# Interface edits in a minibinder against the ribonuclease P protein

The target is the ribonuclease P protein component from Betaproteobacteria.

Target sequence: MSRGARKEGLSRRHRFTAQGSFGPALRSPRKARGTRSLVHVLAGRPGVSRLGIALSRRVAPSSVHRNRIKRVVRELFRRHGAKAAGLDLVVAFRDRVDKVSSGELAREISGLLDQALEKAPR

Starting binder: SEEDLEKMIEGLESYLRGDDVEYVMIHFDEDGRVVDRPATAEEERDIRAIFKDLLADFRRELAERRAAQ

Every structure and binding effect described here is a computational prediction, not a measurement.

## The first strand and its surroundings

Round 1 combines E22D, I26A and E30I and is predicted to be severely damaging. In the starting design, the initial template, Ile26 on the first strand pairs its backbone with target Ile53 and nestles against Ile53, Leu55, Ile69 and Lys70. In the binder's loops, Glu22 forms a salt bridge with target Arg57, while Glu30 has no stable partner. Alanine probably underfills the Ile26 site, but the variant cannot be placed reliably, and the template stands.

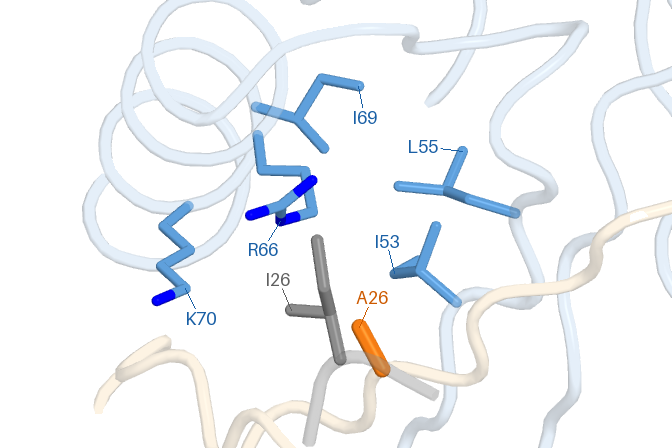
I26A overlaid on the template's pose, with the old side chain gray, the new one orange, and target Ile53, Leu55, Ile69 and Lys70 blue. The close-ups each come from a single predicted structure, whose polar contacts are dashed; some don't hold up in repeat predictions, and the text doesn't count them.

In round 2, Y23L, I26V and I50T are predicted to do heavy damage. The binder docks differently: Val26 pairs with target Leu51 instead of Ile53, and binder position 23 moves from target Ser56 to Ala54, suggesting a slipped strand register. On the second helix, Thr50 only grazes the target, whereas Ile50 rests on its Leu26 and His40. The edits are dropped.

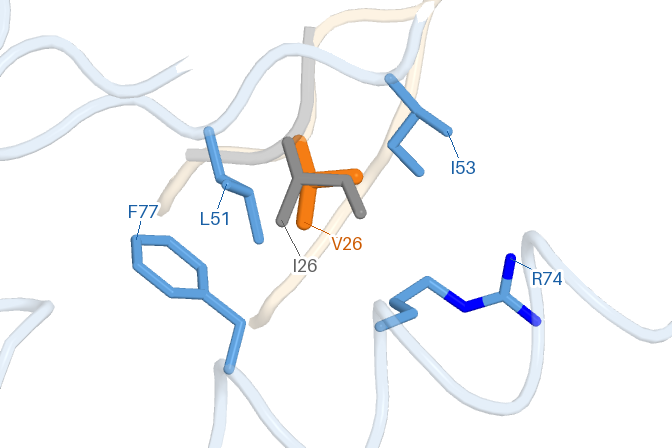
I26V near target Leu51, Ile53 and Arg74, with the old binder overlaid on the new pose.

Round 3 introduces G11Y, E22D and D57M, a set predicted to be highly damaging. Tyrosine adds bulk to the first helix near target Arg58, aspartate shortens the reach toward target Arg57, and methionine cannot keep the second helix's salt bridge to target Lys31. With no reliable pose, the cause is unresolved, and the template is unchanged.

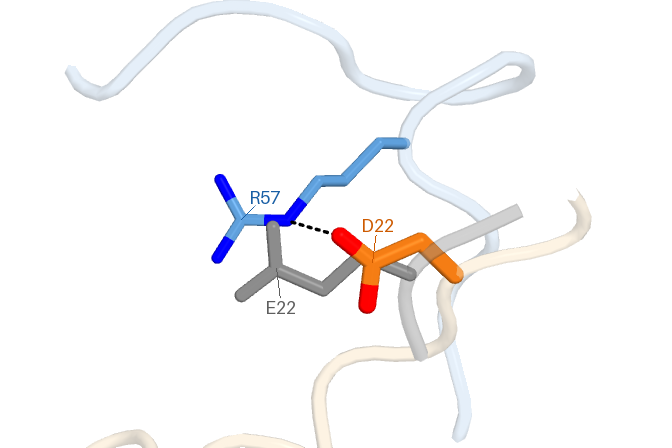
E22D beside target Arg57.

For round 4, I26R, H27F and E43D are predicted to be severely damaging and are discarded. The template's His27 hydrogen-bonds to target Gln19, and its Glu43 to the backbone of target Phe22. The edits may disturb both bonds while forcing a charge into the Ile26 site, though no dependable complex emerges to show this.

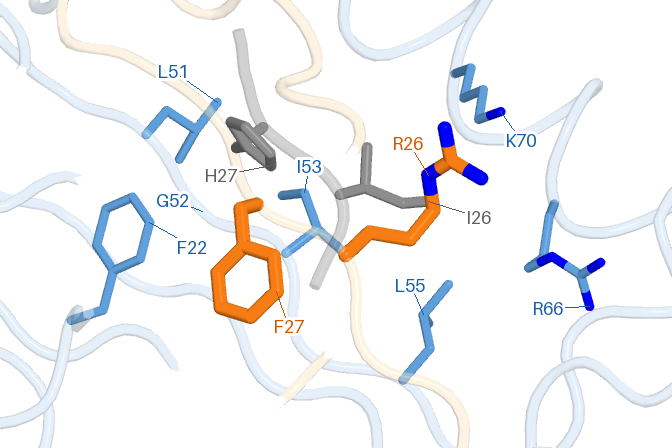
I26R and H27F overlaid on the template's pose near target Phe22, Ile53, Leu55 and Lys70.

Round 5 makes G32F on the second strand, which is predicted to be tolerated. Glycine has no lasting contact, whereas phenylalanine reaches target Lys83. Losses elsewhere, including the bond from binder Glu43 to target Phe22, may offset that gain. The edit is not kept.

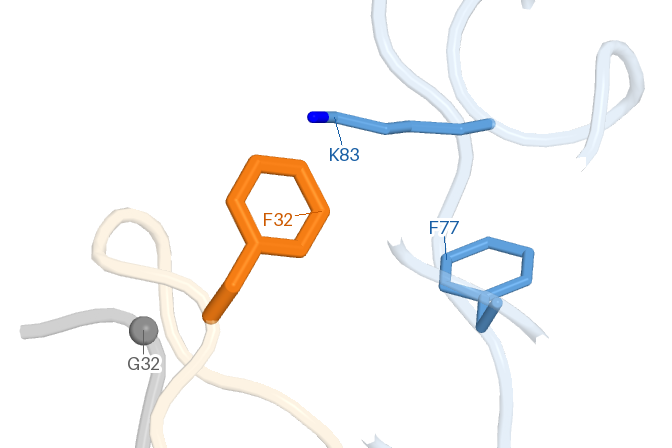
G32F beside target Phe77 and Lys83.

I26K, alone in round 6, is predicted to be severely damaging. No reliable pose remains, plausibly because lysine replaces snug hydrocarbon packing with a positive charge near target Arg66 and Lys70. A change at this position is thus enough to disrupt the modelled interface, and Ile26 stays.

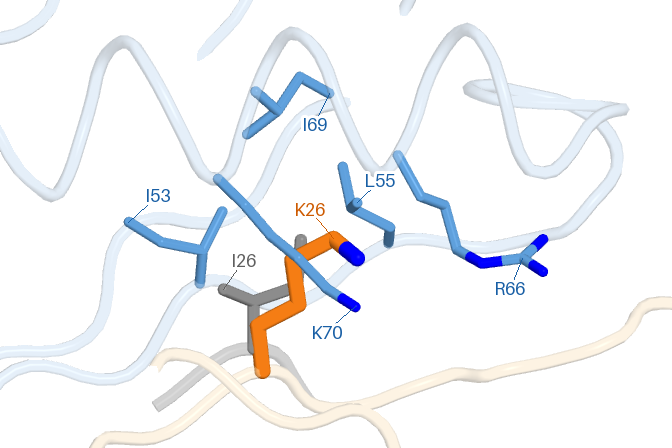
I26K overlaid on the template's pose among target Ile53, Leu55, Arg66, Ile69 and Lys70.

## The strand pair and the second helix

Round 7 brings S14G, E22F and F58D, together predicted to be damaging. Gly14 loses serine's faint contact with target Arg58, and Phe22 keeps the binder's backbone bond to target Arg57 but forfeits the salt bridge. Binder Asp58 trades aromatic packing against target Arg33 and Arg94 for a salt bridge to the former. That charge pair apparently fails to cover the losses, and the template stands.

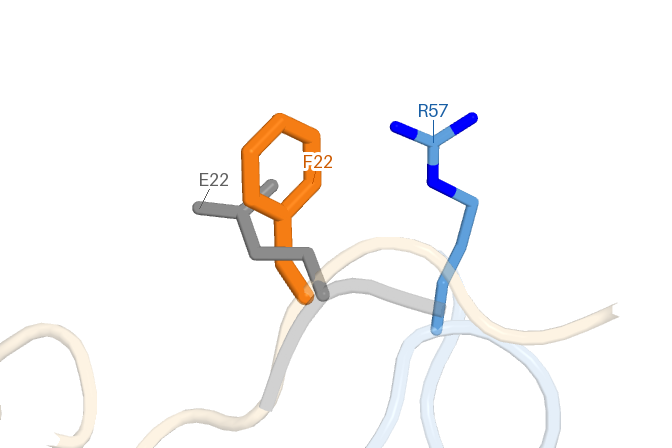
E22F beside target Arg57.

In round 8, the second-strand edit D36E is predicted to be advantageous. Glutamate preserves the salt bridges to target Arg66 and Lys70 and now lies against Arg66 as well as Lys70. Its extra methylene probably gives a more comfortable reach to this basic helix. Neighbouring binder Arg37 also gains a hydrogen bond to the backbone of target Gly20. This variant becomes the template.

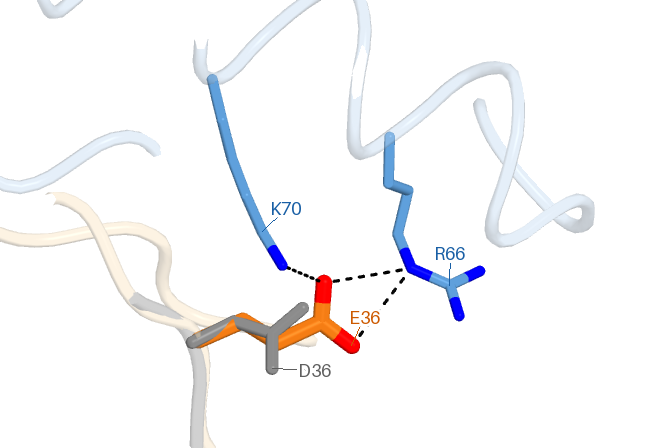
D36E with target Arg66 and Lys70.

Round 9 joins H27V, F28L and G32F, and the prediction is that they are tolerated. Val27 retains contact with target Phe22. Leu28 occupies phenylalanine's site among target Leu51, Val73, Arg74 and Phe77, adding a backbone bond to Leu51, while Phe32 reaches target Phe77, Arg78 and Lys83. The added contacts bring no clear benefit, so the edits are set aside.

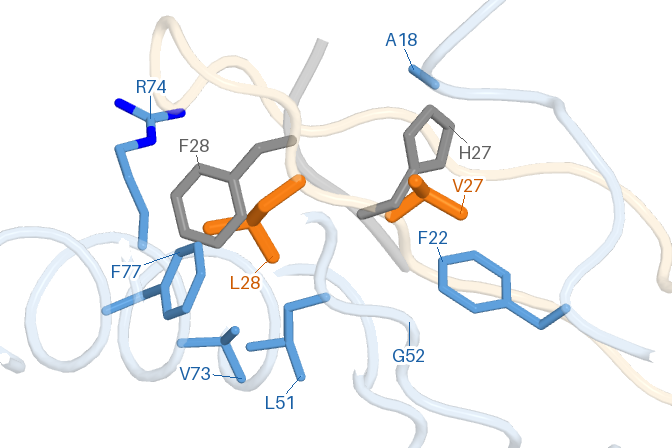
F28L and H27V near target Phe22, Leu51, Val73, Arg74 and Phe77.

D46T, on the second helix, is predicted in round 10 to be damaging. Threonine still touches target Leu26 but loses aspartate's packing and salt bridge with target Arg27, and binder Ile47 parts from target Ala54. Besides removing the charge, the β-branched side chain may sit awkwardly in the helix. The template keeps Asp46.

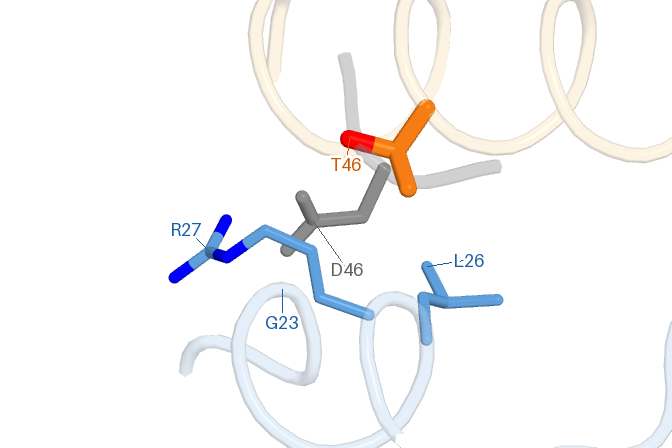
D46T near target Gly23, Leu26 and Arg27.

Round 11 applies I26E, E30K and I50G, which are predicted to be highly damaging. The pose shifts, and Glu26 forms salt bridges with target Arg15, Lys70 and Arg74 while abandoning Leu55 and Ile69. Binder Gly50 loses isoleucine's packing against target Leu26, Leu38 and His40, and Lys30 finds no partner. Complementary charge seems a poor substitute for nonpolar packing here, and nothing is retained.

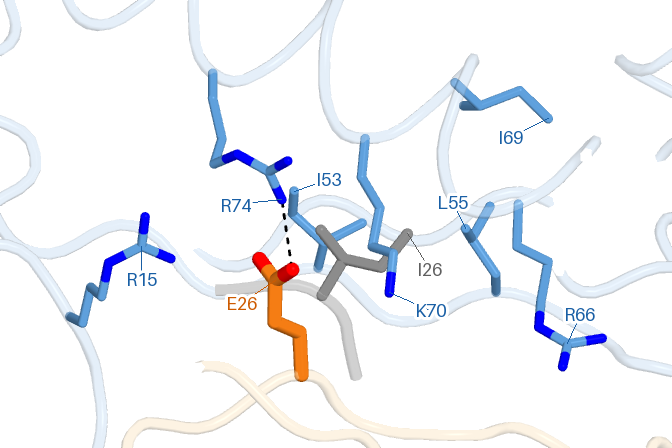
I26E among target Arg15, Leu55, Ile69, Lys70 and Arg74.

In round 12, Y15I, F28L and F51L are predicted to be tolerated, although the binder docks differently. Binder position 15 leaves target Ser56, Val59 and Arg94 for Ala54. Leu28 touches target Phe77 and Lys83, and Leu51 meets target Val90 instead of the patch around Phe93. These smaller side chains appear to support an alternative fit of similar quality, which is not adopted.

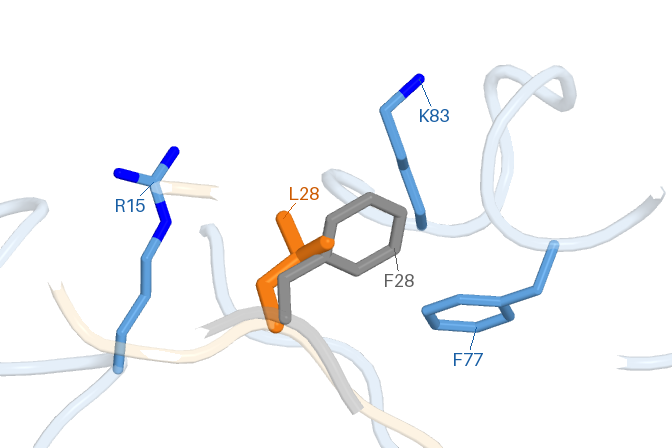
F28L near target Arg15, Phe77 and Lys83, with the old binder overlaid on the new pose.

Round 13 tests D20E, V34L and F58Q, and the predicted effect is damaging. Binder position 20 stays out of contact, and Leu34 adds target Val73 to valine's partners, Lys70 and Arg74. However, Gln58 loses the packing against target Arg33, and binder Ile26 and Phe28 shed contacts. Either the missing ring or crowding by leucine could be responsible. The template stands.

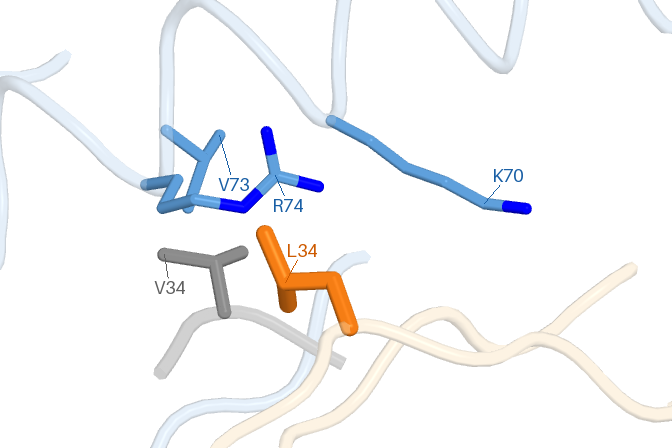
V34L against target Lys70, Val73 and Arg74.

## The two helices and the adjoining strands

Round 14 makes M8H, G11K and R33E, jointly predicted to be advantageous. On the first helix, Lys11 forms a salt bridge with target Asp95 where glycine offers no contact. His8 only brushes target Arg94, against which methionine packs, and binder position 33 has no stable partner before or after. The new charge pair is the likeliest contributor, though it is not tested alone. All three edits enter the template.

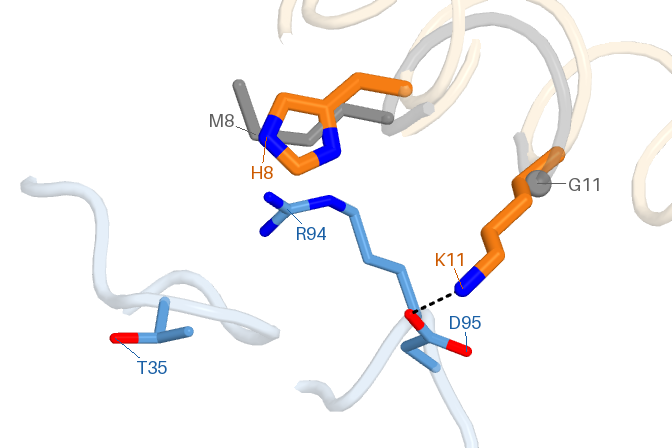
M8H and G11K near target Thr35, Arg94 and Asp95.

H8S, D20R and F58A, in round 15, are predicted to be damaging and are not kept. None of the new side chains holds a contact. Since His8 touches only lightly and Asp20 has no stable partner, the more plausible cost is removing the Phe58 ring from target Arg33 and Arg94, whose flat guanidinium groups suit aromatic neighbours.

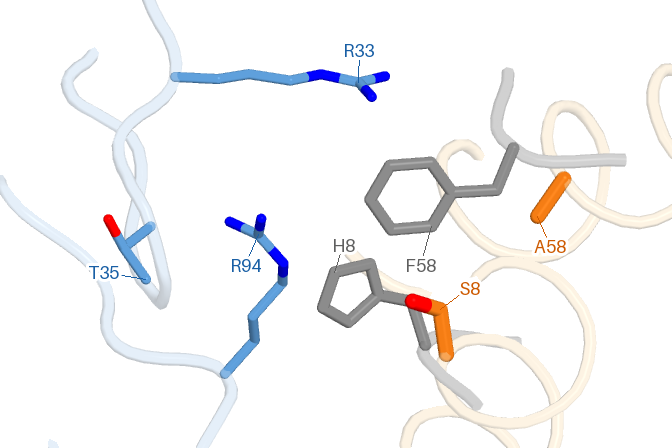
F58A and H8S near target Arg33, Thr35 and Arg94.

Round 16 combines S14E, D46G and D53N, which are predicted to be tolerated. Binder position 14 keeps its backbone bond to target Arg58, and Asn53, like aspartate, stays unengaged. Gly46 loses the salt bridge to target Arg27, so that loss alone may not explain round 10. The contacts leave the difference unexplained, and the template is unchanged.

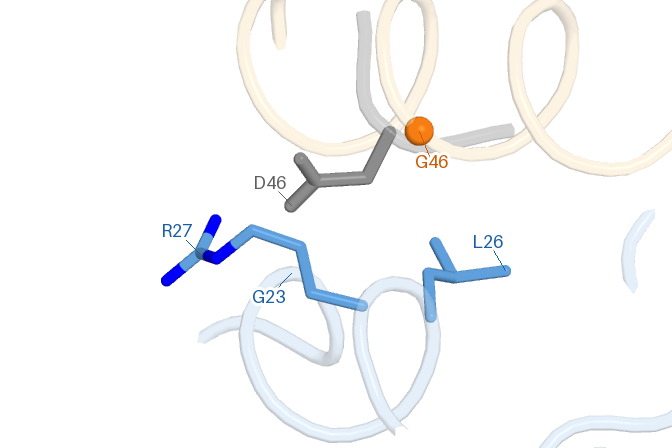
D46G near target Gly23, Leu26 and Arg27.

In round 17, I26Y, E43G and E61L are predicted to be severely damaging. Tyr26 pairs with target Leu51 instead of Ile53 in a different pose, suggesting that the ring does not fit isoleucine's site. On the second helix, Gly43 loses the bond to target Phe22, and Leu61 the salt bridge to target Arg33. The set is dropped.

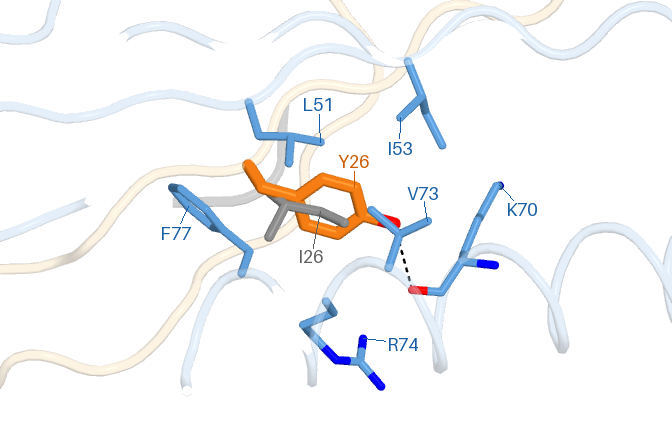
I26Y among target Leu51, Ile53, Val73 and Phe77, with the old binder overlaid on the new pose.

Round 18 introduces Y15E, H27V and I50S, a combination predicted to be advantageous. Glu15 replaces tyrosine's packing against target Arg58 with a salt bridge and hydrogen-bonds to target Ser56. Val27 touches target Thr17 and Ala18 as well as Phe22, while Ser50 exchanges nonpolar packing for a hydrogen bond to target His40. Better polar pairing may explain the gain, but no edit can be credited alone. All are carried forward.

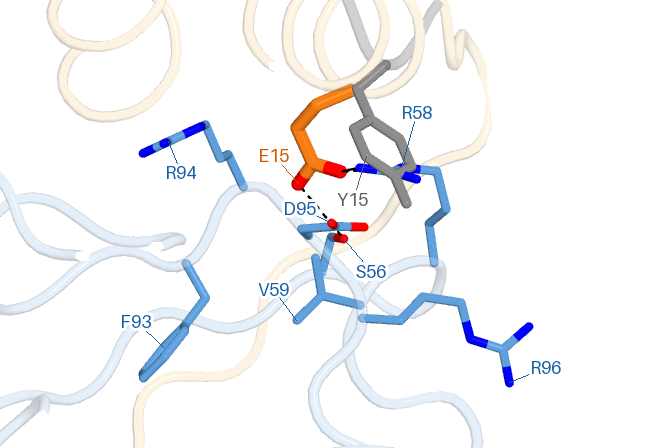
Y15E near target Ser56, Arg58 and Arg94.

Round 19 makes I47W on the second helix, which is predicted to be tolerated. Tryptophan keeps contact with target Ala54 and reaches Leu55 and Ser56, but leaves target Leu26. Binder Tyr23 meanwhile loses target Leu55 and Ser56, so the larger ring seems merely to redistribute packing. The template keeps Ile47.

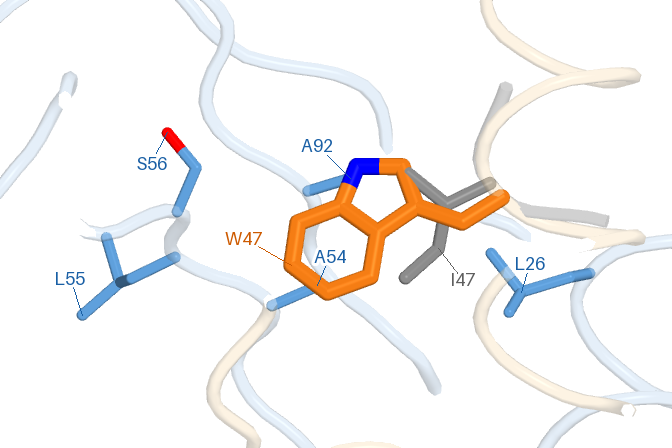
I47W near target Leu26, Ala54, Leu55 and Ser56.

## The interface as a whole

The best design is the round 18 template, carrying M8H, G11K, Y15E, H27V, R33E, D36E and I50S. Together these are predicted to be strongly advantageous over the start, with a confidently modelled interface.

Final binder: SEEDLEKHIEKLESELRGDDVEYVMIVFDEDGEVVERPATAEEERDIRASFKDLLADFRRELAERRAAQ

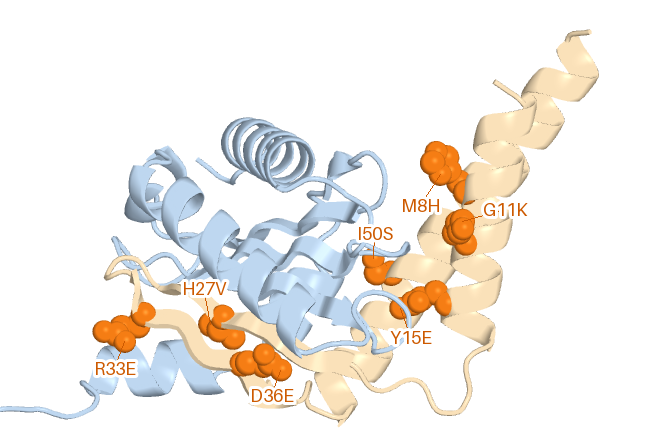
The final complex, with the target pale blue, the binder pale orange and side chains that differ from the start as orange spheres.

The predictions favor a binder strand and adjoining loop paired along target Leu51 to Arg57, with isoleucine at binder position 26. Every variant with a smaller, charged or aromatic residue there fares far worse, although only lysine is tested alone. Nonpolar side chains suit binder positions 25, 28, 34 and 51. An aromatic ring appears preferable at 58, facing target Arg33 and Arg94, though that evidence comes from combined edits.

Around this core, the predictions favor matched polar partners, most clearly glutamate at binder position 36 against target Arg66 and Lys70. Binder Lys11, Glu15 and Ser50, facing target Asp95, Arg58 and His40 respectively, have support in combination. The predictions argue against threonine at binder position 46 and against trading the packing at 26 or 58 for salt bridges, while extra bulk at 32 or 47 offers no expected gain in binding.